The target is a CHK kinase-like domain-containing protein from Acrobeloides nanus, and the sequence shown may be just one domain of it. The site is a largely helical surface with nonpolar patches bordered by charged side chains, and the binder is a 64-residue helical miniprotein. Every structure and outcome here comes from computation, and none from experiment.

Target sequence: MKYSHANCCDDLGIPKVVCHGDLWISNILWSKDQSEAEIKTFIDFAGTFEGNPMFDFAMILTCTDTITRRKIEKEFIEKYFDDLKNNIRFDNFEQFNIEKLKKAYGLAMTYCASRMATAATFHKEPKQGYGNEEHEKNLVGYLDRTKFAVEDAVDFMEENFSTFFIKTDCKPVYPTIRF

Starting binder: MSLAEELRRAIKYIREEAKTNKKFRKFAKRLKDAIKFLVDKDDEFKEELGDEYEDILDELEEII

Folding the sequences together gives this model.
């Protein structure tokens, strides 16, 4: 729990921020106007912590389809890096770069992928009271997002952990499995 | 649900997908490495996993 959420920030040399910690789509309240969706509020702050600046975004992005997630994550990381660089000062500011923020995102996404794998077993089990067609549609979408999130997490780890271990020589950075 | 039960549910899904997708076997390896790391570094995680640790690693090794 502590490493992926917070202690990795020290190893990566990135700032800690306040994280909601449980930012799934069900914890976001939206406006009623379907033509202009607007976030009204966030709920369920029981898991709030200070740590990985990419944690909440990884969690919410796994709620979207894979094509949209992959597009948004690329654009968002670049924009958020610029915002942090321009608006915040912290101890390791001079060493802060976008590659460190991308690594923080990859760690958070790996955690989210393992959470999705756990829930995939739940979704495959039949549930009384649900319509078969609605259940099947939701299951297909969920399994698709889970598959690609796992594949992306593996690609991230193959690109980053091999290089990271060779260069740093002292501290492995592992994906989180904390649920 | 306990941490061990959550991990076994994830492993069940991963095992099935790994039959046809090499990346899921690689993910099982990375998950195994992460569990070993966390048991060494995080006393809360070690206590939550308890006596199930070796069984969980064996289940993951069977996929790899």
């Amino acid at each position: 729990m502590k490493y992926s959420h917070a202690n990795c920030c020290d190893d990566l040399g990135i700032p800690k921020v306040v994280c909601h910690g449980d930012l799934w789509i069900s914890n976001i309240l939206w406006s009623k106007d379907q033509s202009e969706a607007e976030i009204k509020t966030f709920i369920d702050f029981a898991g709030t912590f200070e740590g990985n600046p990419m944690f909440d975004f990884a969690m919410i992005l796994t709620c979207t389809d894979t094509i949209t997630r992959r597009k948004i994550e690329k654009e968002f990381i670049e924009k958020y890096f610029d915002d942090l660089k321009n608006n915040i000062r912290f101890d390791n500011f001079e060493q802060f770069n976008i590659e460190k923020l991308k690594k923080a995102y990859g760690l958070a996404m790996t955690y989210c992928a393992s959470r999705m794998a756990t829930a995939a077993t739940f979704h495959k089990e039949p549930k009384q009271g649900y319509g078969n067609e609605e259940h099947e549609k939701n299951l297909v979408g969920y399994l698709d997002r889970t598959k690609f999130a796992v594949e992306d997490a593996v690609d991230f780890m193959e690109e980053n952990f091999s290089t990271f271990f060779i260069k740093t020589d002292c501290k492995p950075v592992y994906p989180t499995i904390r649920f | 649900m306990s941490l061990a039960e959550e991990l076994r549910r994830a492993i069940k899904y991963i095992r099935e997908e790994a039959k046809t997708n090499k990346k899921f076997r690689k993910f099982a390896k990375r998950l195994k490495d992460a569990i070993k790391f966390l048991v060494d570094k995080d006393d809360e995680f070690k206590e939550e996993l308890g006596d199930e640790y070796e069984d969980i690693l064996d289940e993951l090794e069977e996929i790899i």

At the start, the binder's first helix lies along target A117, T118 and F122. Its second helix runs from target K147 and V150 toward P172 and I177 in the target's tail. Every mutation is in the binder, and each variant is compared with the current lead, initially this starting design.

Binder L31, in the second helix, rests against target I177. Is predicted binding lower or higher after L31R? Lower. The variant has no reliable pose, and we set it aside. A charged arginine is probably a poor partner for a nonpolar isoleucine.

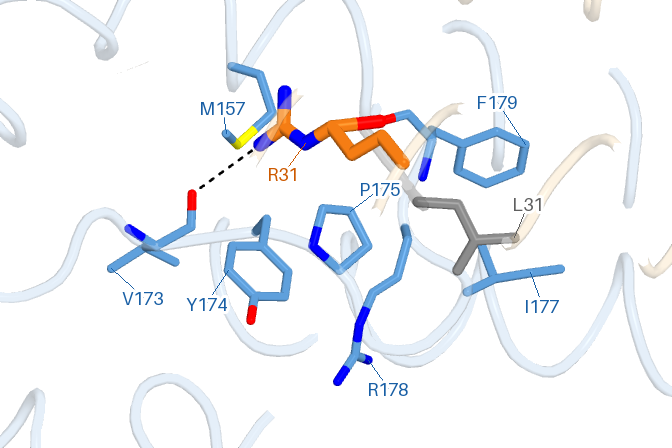
L31R near target I177 and F179, with the old side chain gray, the new one orange and target residues blue. Throughout, dashed lines are the polar contacts of just the one model drawn; the description keeps to bonds found in a majority of the models.

Would you expect L31F, which replaces the same leucine beside target I177 with an aromatic ring, to help the binder engage? No, it is predicted to hinder engagement, and the pose is again uncertain, so the leucine stays. Since both a charged and a nonpolar replacement lose, size or shape may matter here as well as polarity.

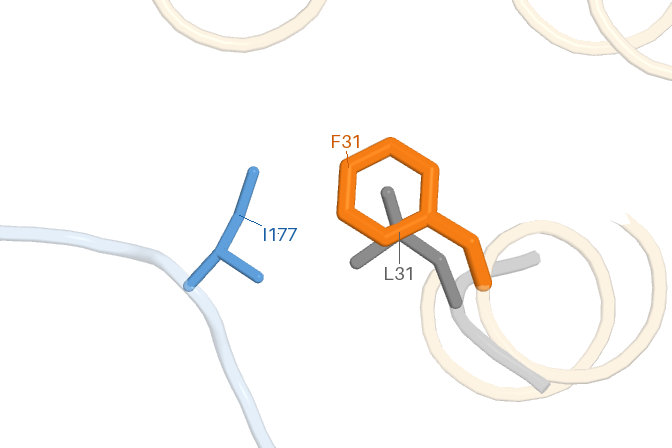
L31F beside target I177.

Binder E6 hydrogen-bonds through the backbone to target T118, R9 touches T118 and F122, F27 sits among T110, A113, S114, V150 and V154, and D55 has no lasting contact. Is E6M/R9Y/F27K/D55N expected to be affinity-enhancing or affinity-reducing? Reducing, with no dependable pose, so the lead is unchanged. Losing the ring at 27 may cost packing in this arrangement, but the mutations arrive together and none can be singled out.

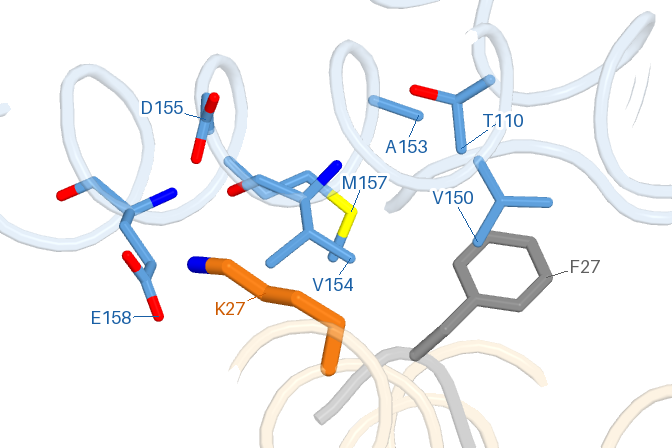
F27K overlaid on the earlier pose, near target T110, V150, V154 and D155.

Binder D42 sits in a loop and only grazes target M1 and K2. Is predicted binding diminished in the D42S variant? Yes, diminished, and the aspartate is kept. The model cannot place this variant with confidence. Such faint contacts do not explain the loss, though the negative charge might favor target K2 or steady the loop.

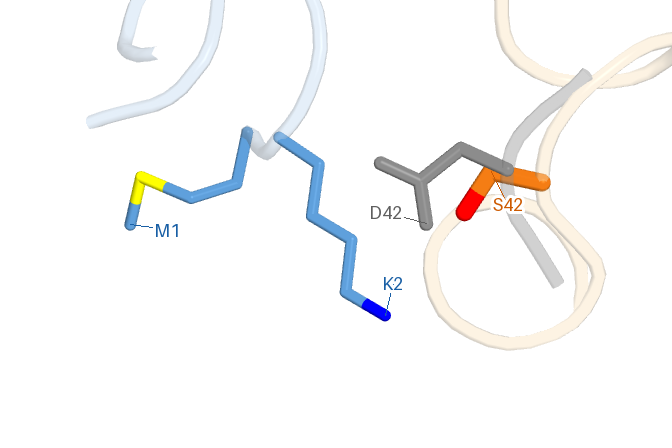
D42S overlaid on the earlier pose, beside target M1 and K2.

In the first helix, binder E6 meets target T118 and F179, Y13 lies across A117, A120, K124, L143 and T146, and E17 has no stable partner. Will E6D/Y13H/E17D let the binder engage more strongly? No, less strongly by prediction, and without a convincing pose, so we drop it. The smaller, more polar histidine may cover the patch under position 13 less well, although it is not tested alone.

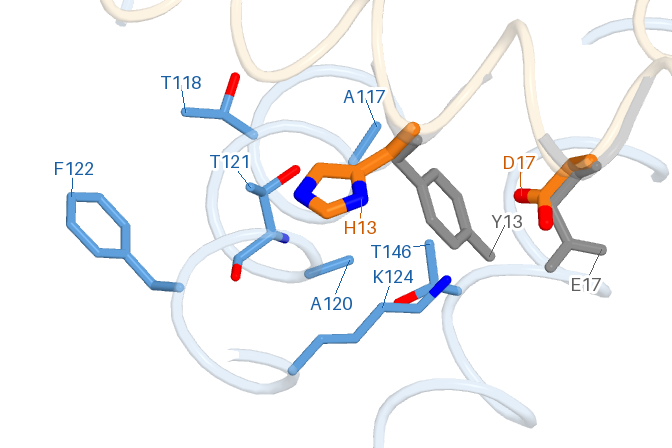
Y13H and E17D overlaid on the earlier pose, near target A117, A120, K124 and T146.

Binder E6 touches target T118, F27 nestles between S114, V150 and their neighbors, R30 leans on M157, and E48 makes no regular contact. How would E6F/F27Y/R30E/E48D change engagement? It weakens predicted engagement, leaves the pose in doubt and is not kept. One possible contributor is the charge reversal at 30, which brings an acid toward a target helix already carrying D155 and E158.

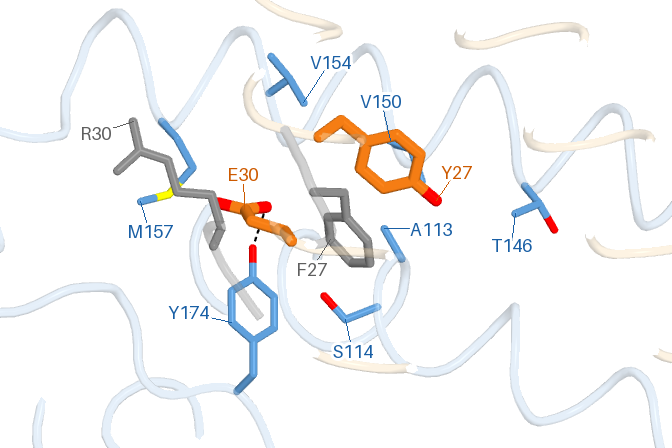
F27Y and R30E near target S114, V150, V154 and M157.

Binder Y13 covers the patch around target A117, F24 lies on K147 and V150, E17 has no lasting contact, and D42 brushes M1 and K2. Is predicted binding lower or higher after Y13W/E17I/F24D/D42N? Lower, with no trustworthy pose, and the lead stands. Putting a short acid in place of a ring that covers a valine is a plausible cost, but the other mutations may share the blame.

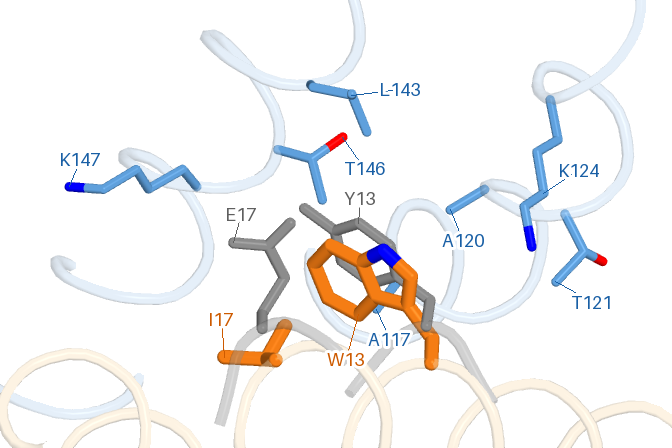
Y13W and E17I near target A117, A120, L143 and K147.

Binder K23 touches target E151 and forms a salt bridge with D155. Would you expect K23Y to help the binder engage? No, predicted engagement seems about the same, so K23 stays. The tyrosine lies against target E151, V154 and D155 and hydrogen-bonds to D155, while binder D33 loses target Y174. The added packing and hydrogen bond may roughly repay the lost salt bridge.

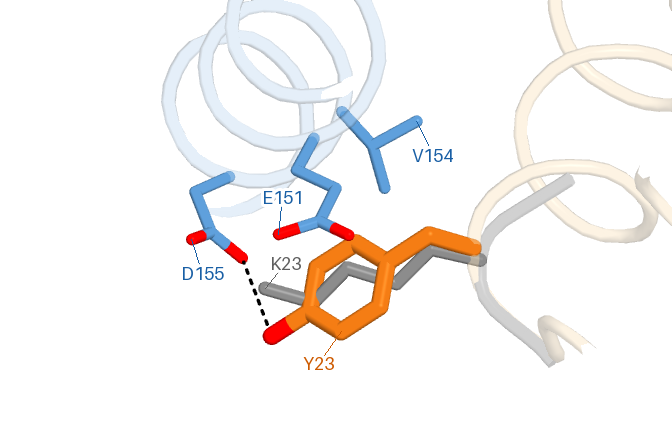
K23Y beside target E151, V154 and D155.

Binder L3 rests on target F179, R9 on T118 and F122, and I14 just reaches A117. Is L3E/R9F/I14V expected to be affinity-enhancing or affinity-reducing? Neither, and it is not carried forward. E3 forms a salt bridge with target K2, F9 adds packing and a backbone hydrogen bond at T121, and V14 has no steady partner. Binder Y13 also gains a backbone bond to target T121, but the binder gives up contacts with L143, Y174 and I177. Gains and losses appear to cancel.

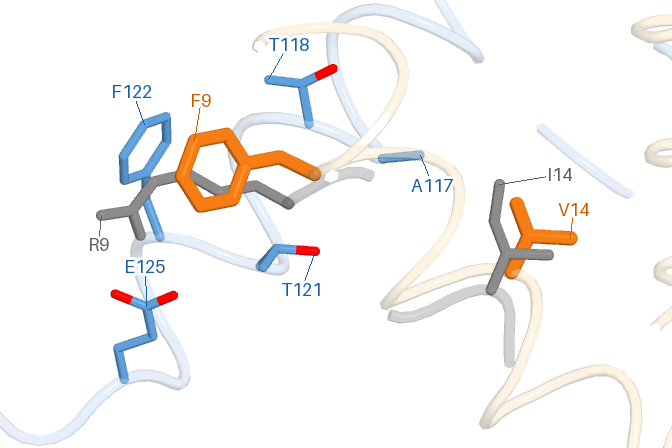
R9F and I14V near target A117, T118, T121 and F122.

Binder E6 and R9 both meet target T118, while F24 and F27 both press on V150. Is predicted binding diminished in the E6Q/R9M/F24Y/F27L variant? Yes, diminished, with an unreliable pose, so we discard it. Even conservative swaps alter size and polarity, and changing both rings together may disturb the fit around target V150.

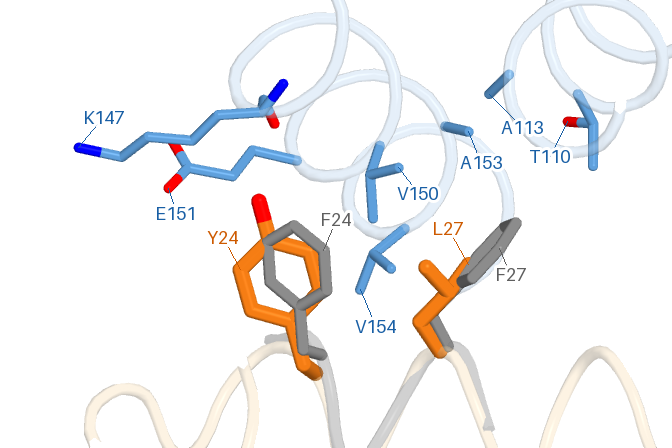
F27L and F24Y overlaid on the earlier pose, near target T110, K147, V150 and V154.

Binder F24 lies on target K147 and V150, whereas binder M1 and E48 make no persistent contact. Will M1Y/F24I/E48D let the binder engage more strongly? No, it is modelled to engage less strongly, without a settled pose, and is not kept. Position 24 is the natural suspect, since a branched isoleucine may not replace a flat ring, but no variant isolates it.

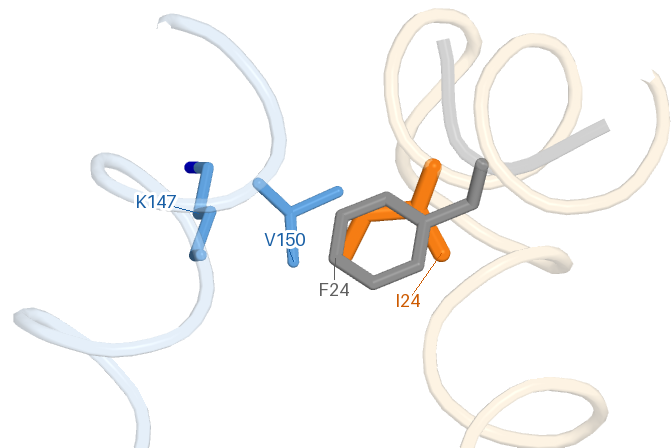
F24I beside target K147 and V150.

Binder R9 touches target T118 and F122, Y13 spans A117, A120, K124, L143 and T146, and neither E17 nor K32 has a regular partner. How would R9Y/Y13F/E17D/K32R change engagement? It strengthens predicted engagement, and this variant becomes the current lead. Y9 extends to target T121 and E125, hydrogen-bonding to E125. F13 keeps A117, A120 and T146 and adds K147, and both new aromatic residues make backbone hydrogen bonds to T121. D17 only skims target K147, and R32 stays out of contact. Binder E16 gains a salt bridge with target K124, while binder L3 leaves F179.

The paired rings may seat the first helix better, but the credit belongs to the set. R9Y and E17D each appeared earlier in a losing combination.

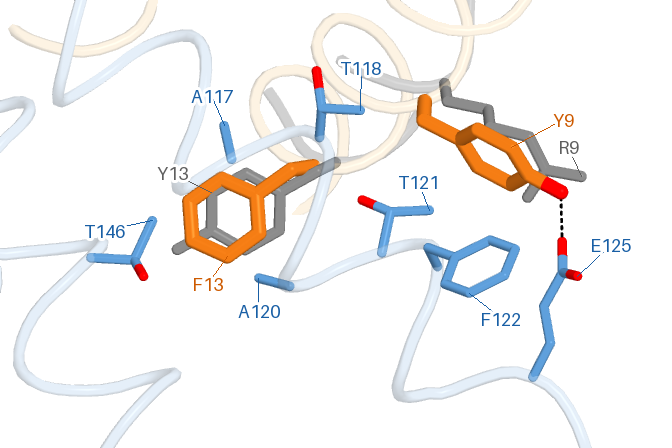
Y13F and R9Y near target A117, T118, T121, F122 and E125.

In this lead, binder D17 skims target K147, A34 has no steady contact, and L38 hardly reaches S4. Is predicted binding lower or higher after D17E/A34V/L38F? Higher, and this becomes the current lead. The pose shifts, with V34 meeting target L107 and F38 meeting M1, S4 and H5, while the restored E17 has no lasting partner. Binder D33 and F37 gain target F165 and F164. Binder Y9 loses target E125, and F13 trades K147 for K124. The larger nonpolar side chains probably fill space along the second helix, though their separate effects are unknown.

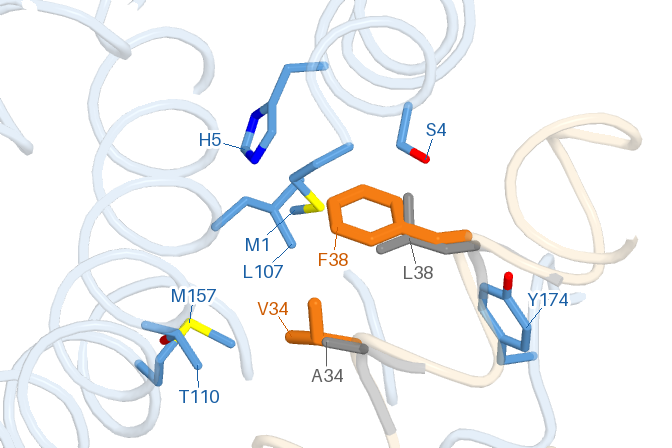
L38F and A34V, with the old binder overlaid on the new pose, near target M1, S4, H5 and L107.

Binder E6 keeps its backbone bond to target T118, F13 covers the patch around A117 and L143, K29 has no stable contact, and D42 now touches Y3 and hydrogen-bonds to S4. Would you expect E6L/F13D/K29F/D42L to help the binder engage? No, it is predicted to hinder engagement greatly. No credible pose emerges, and the lead stays. Aspartate at 13 would put a charge on a largely nonpolar patch, and leucine at 42 has no side-chain hydrogen bonding to offer. Either could contribute.

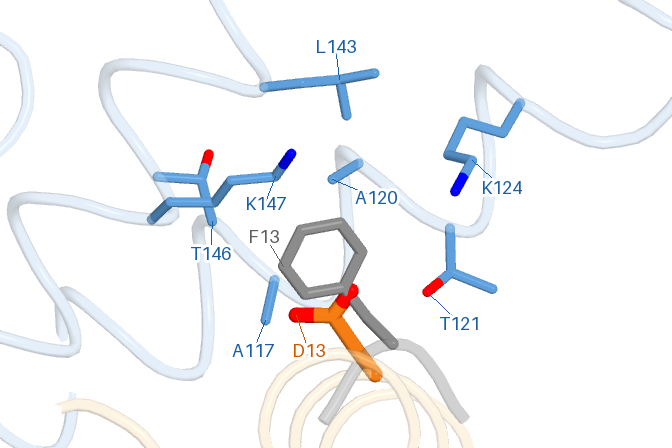
F13D overlaid on the earlier pose, near target A117, A120, L143 and T146.

Binder F27 sits among target T110, A113, S114, V150, A153 and V154. Is F27K alone expected to be affinity-enhancing or affinity-reducing? Enhancing, by a large margin, and it becomes the current lead. The pose shifts again, and K27 lies along target E151 and V154 and forms a salt bridge with D155. Binder F13, I14 and F24 gain target K147, V150 and E151, respectively. Binder N21 and K23 let go of target E151, and F13 leaves K124.

The lysine probably suits the shifted pose, where its chain can cover a valine while its charge reaches an acid. The same mutation was part of a losing variant of the starting design, so its value seems to depend on the rest of the sequence.

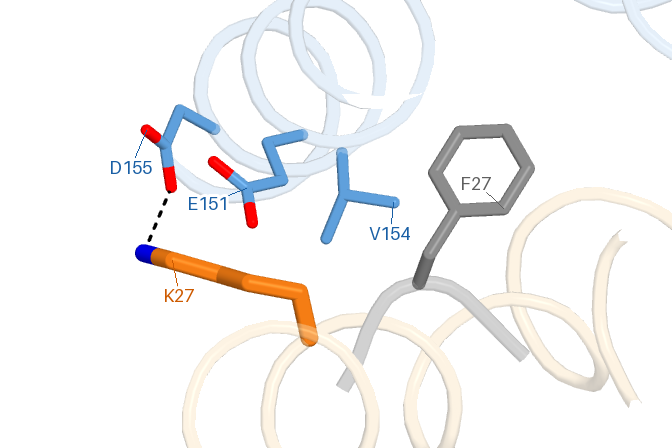
F27K, with the old binder overlaid on the new pose, beside target E151, V154 and D155.

This variant is the best overall. It carries R9Y/Y13F/F27K/K32R/A34V/L38F, has a confidently modelled interface, and is predicted to bind far better than the start.

Final binder: MSLAEELRYAIKFIREEAKTNKKFRKKAKRLRDVIKFFVDKDDEFKEELGDEYEDILDELEEII

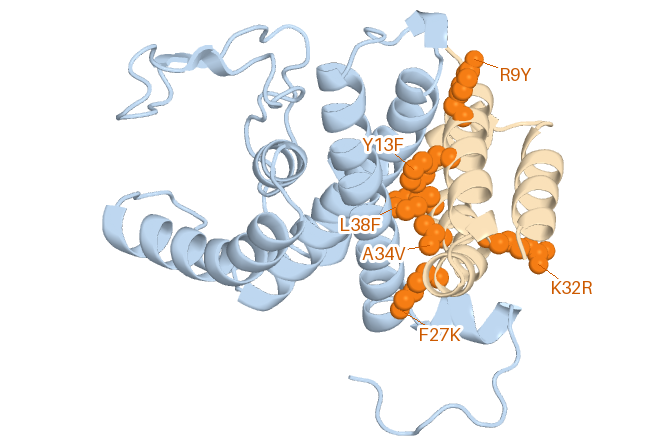
The final complex, with the target pale blue, the binder pale orange and side chains that differ from the start as orange spheres.

So what does this target want? On the binder's first helix, the predictions favor aromatic residues at 9 and 13, covering target T118, T121 and F122 and the patch around A117, A120 and L143. On the second helix, they favor phenylalanine at 24 and leucine at 31 around target V150. Nonpolar V34, F37 and F38 continue that face over target M157, F164, F165, L107 and Y3. The binder's positive charges meet target acids, with K27 at D155, R30 at E158 and K41 at D11, while binder D42 hydrogen-bonds to the target backbone at K2 and Y3.

The predictions disfavor arginine or phenylalanine at 31 and serine at 42, each tested alone in the starting design. On weaker evidence from combined mutations, they also disfavor acids at 13, 24 and 30. Lysine at 27 is favored once the other retained mutations are in place, so a mutation is best judged in the design that will carry it.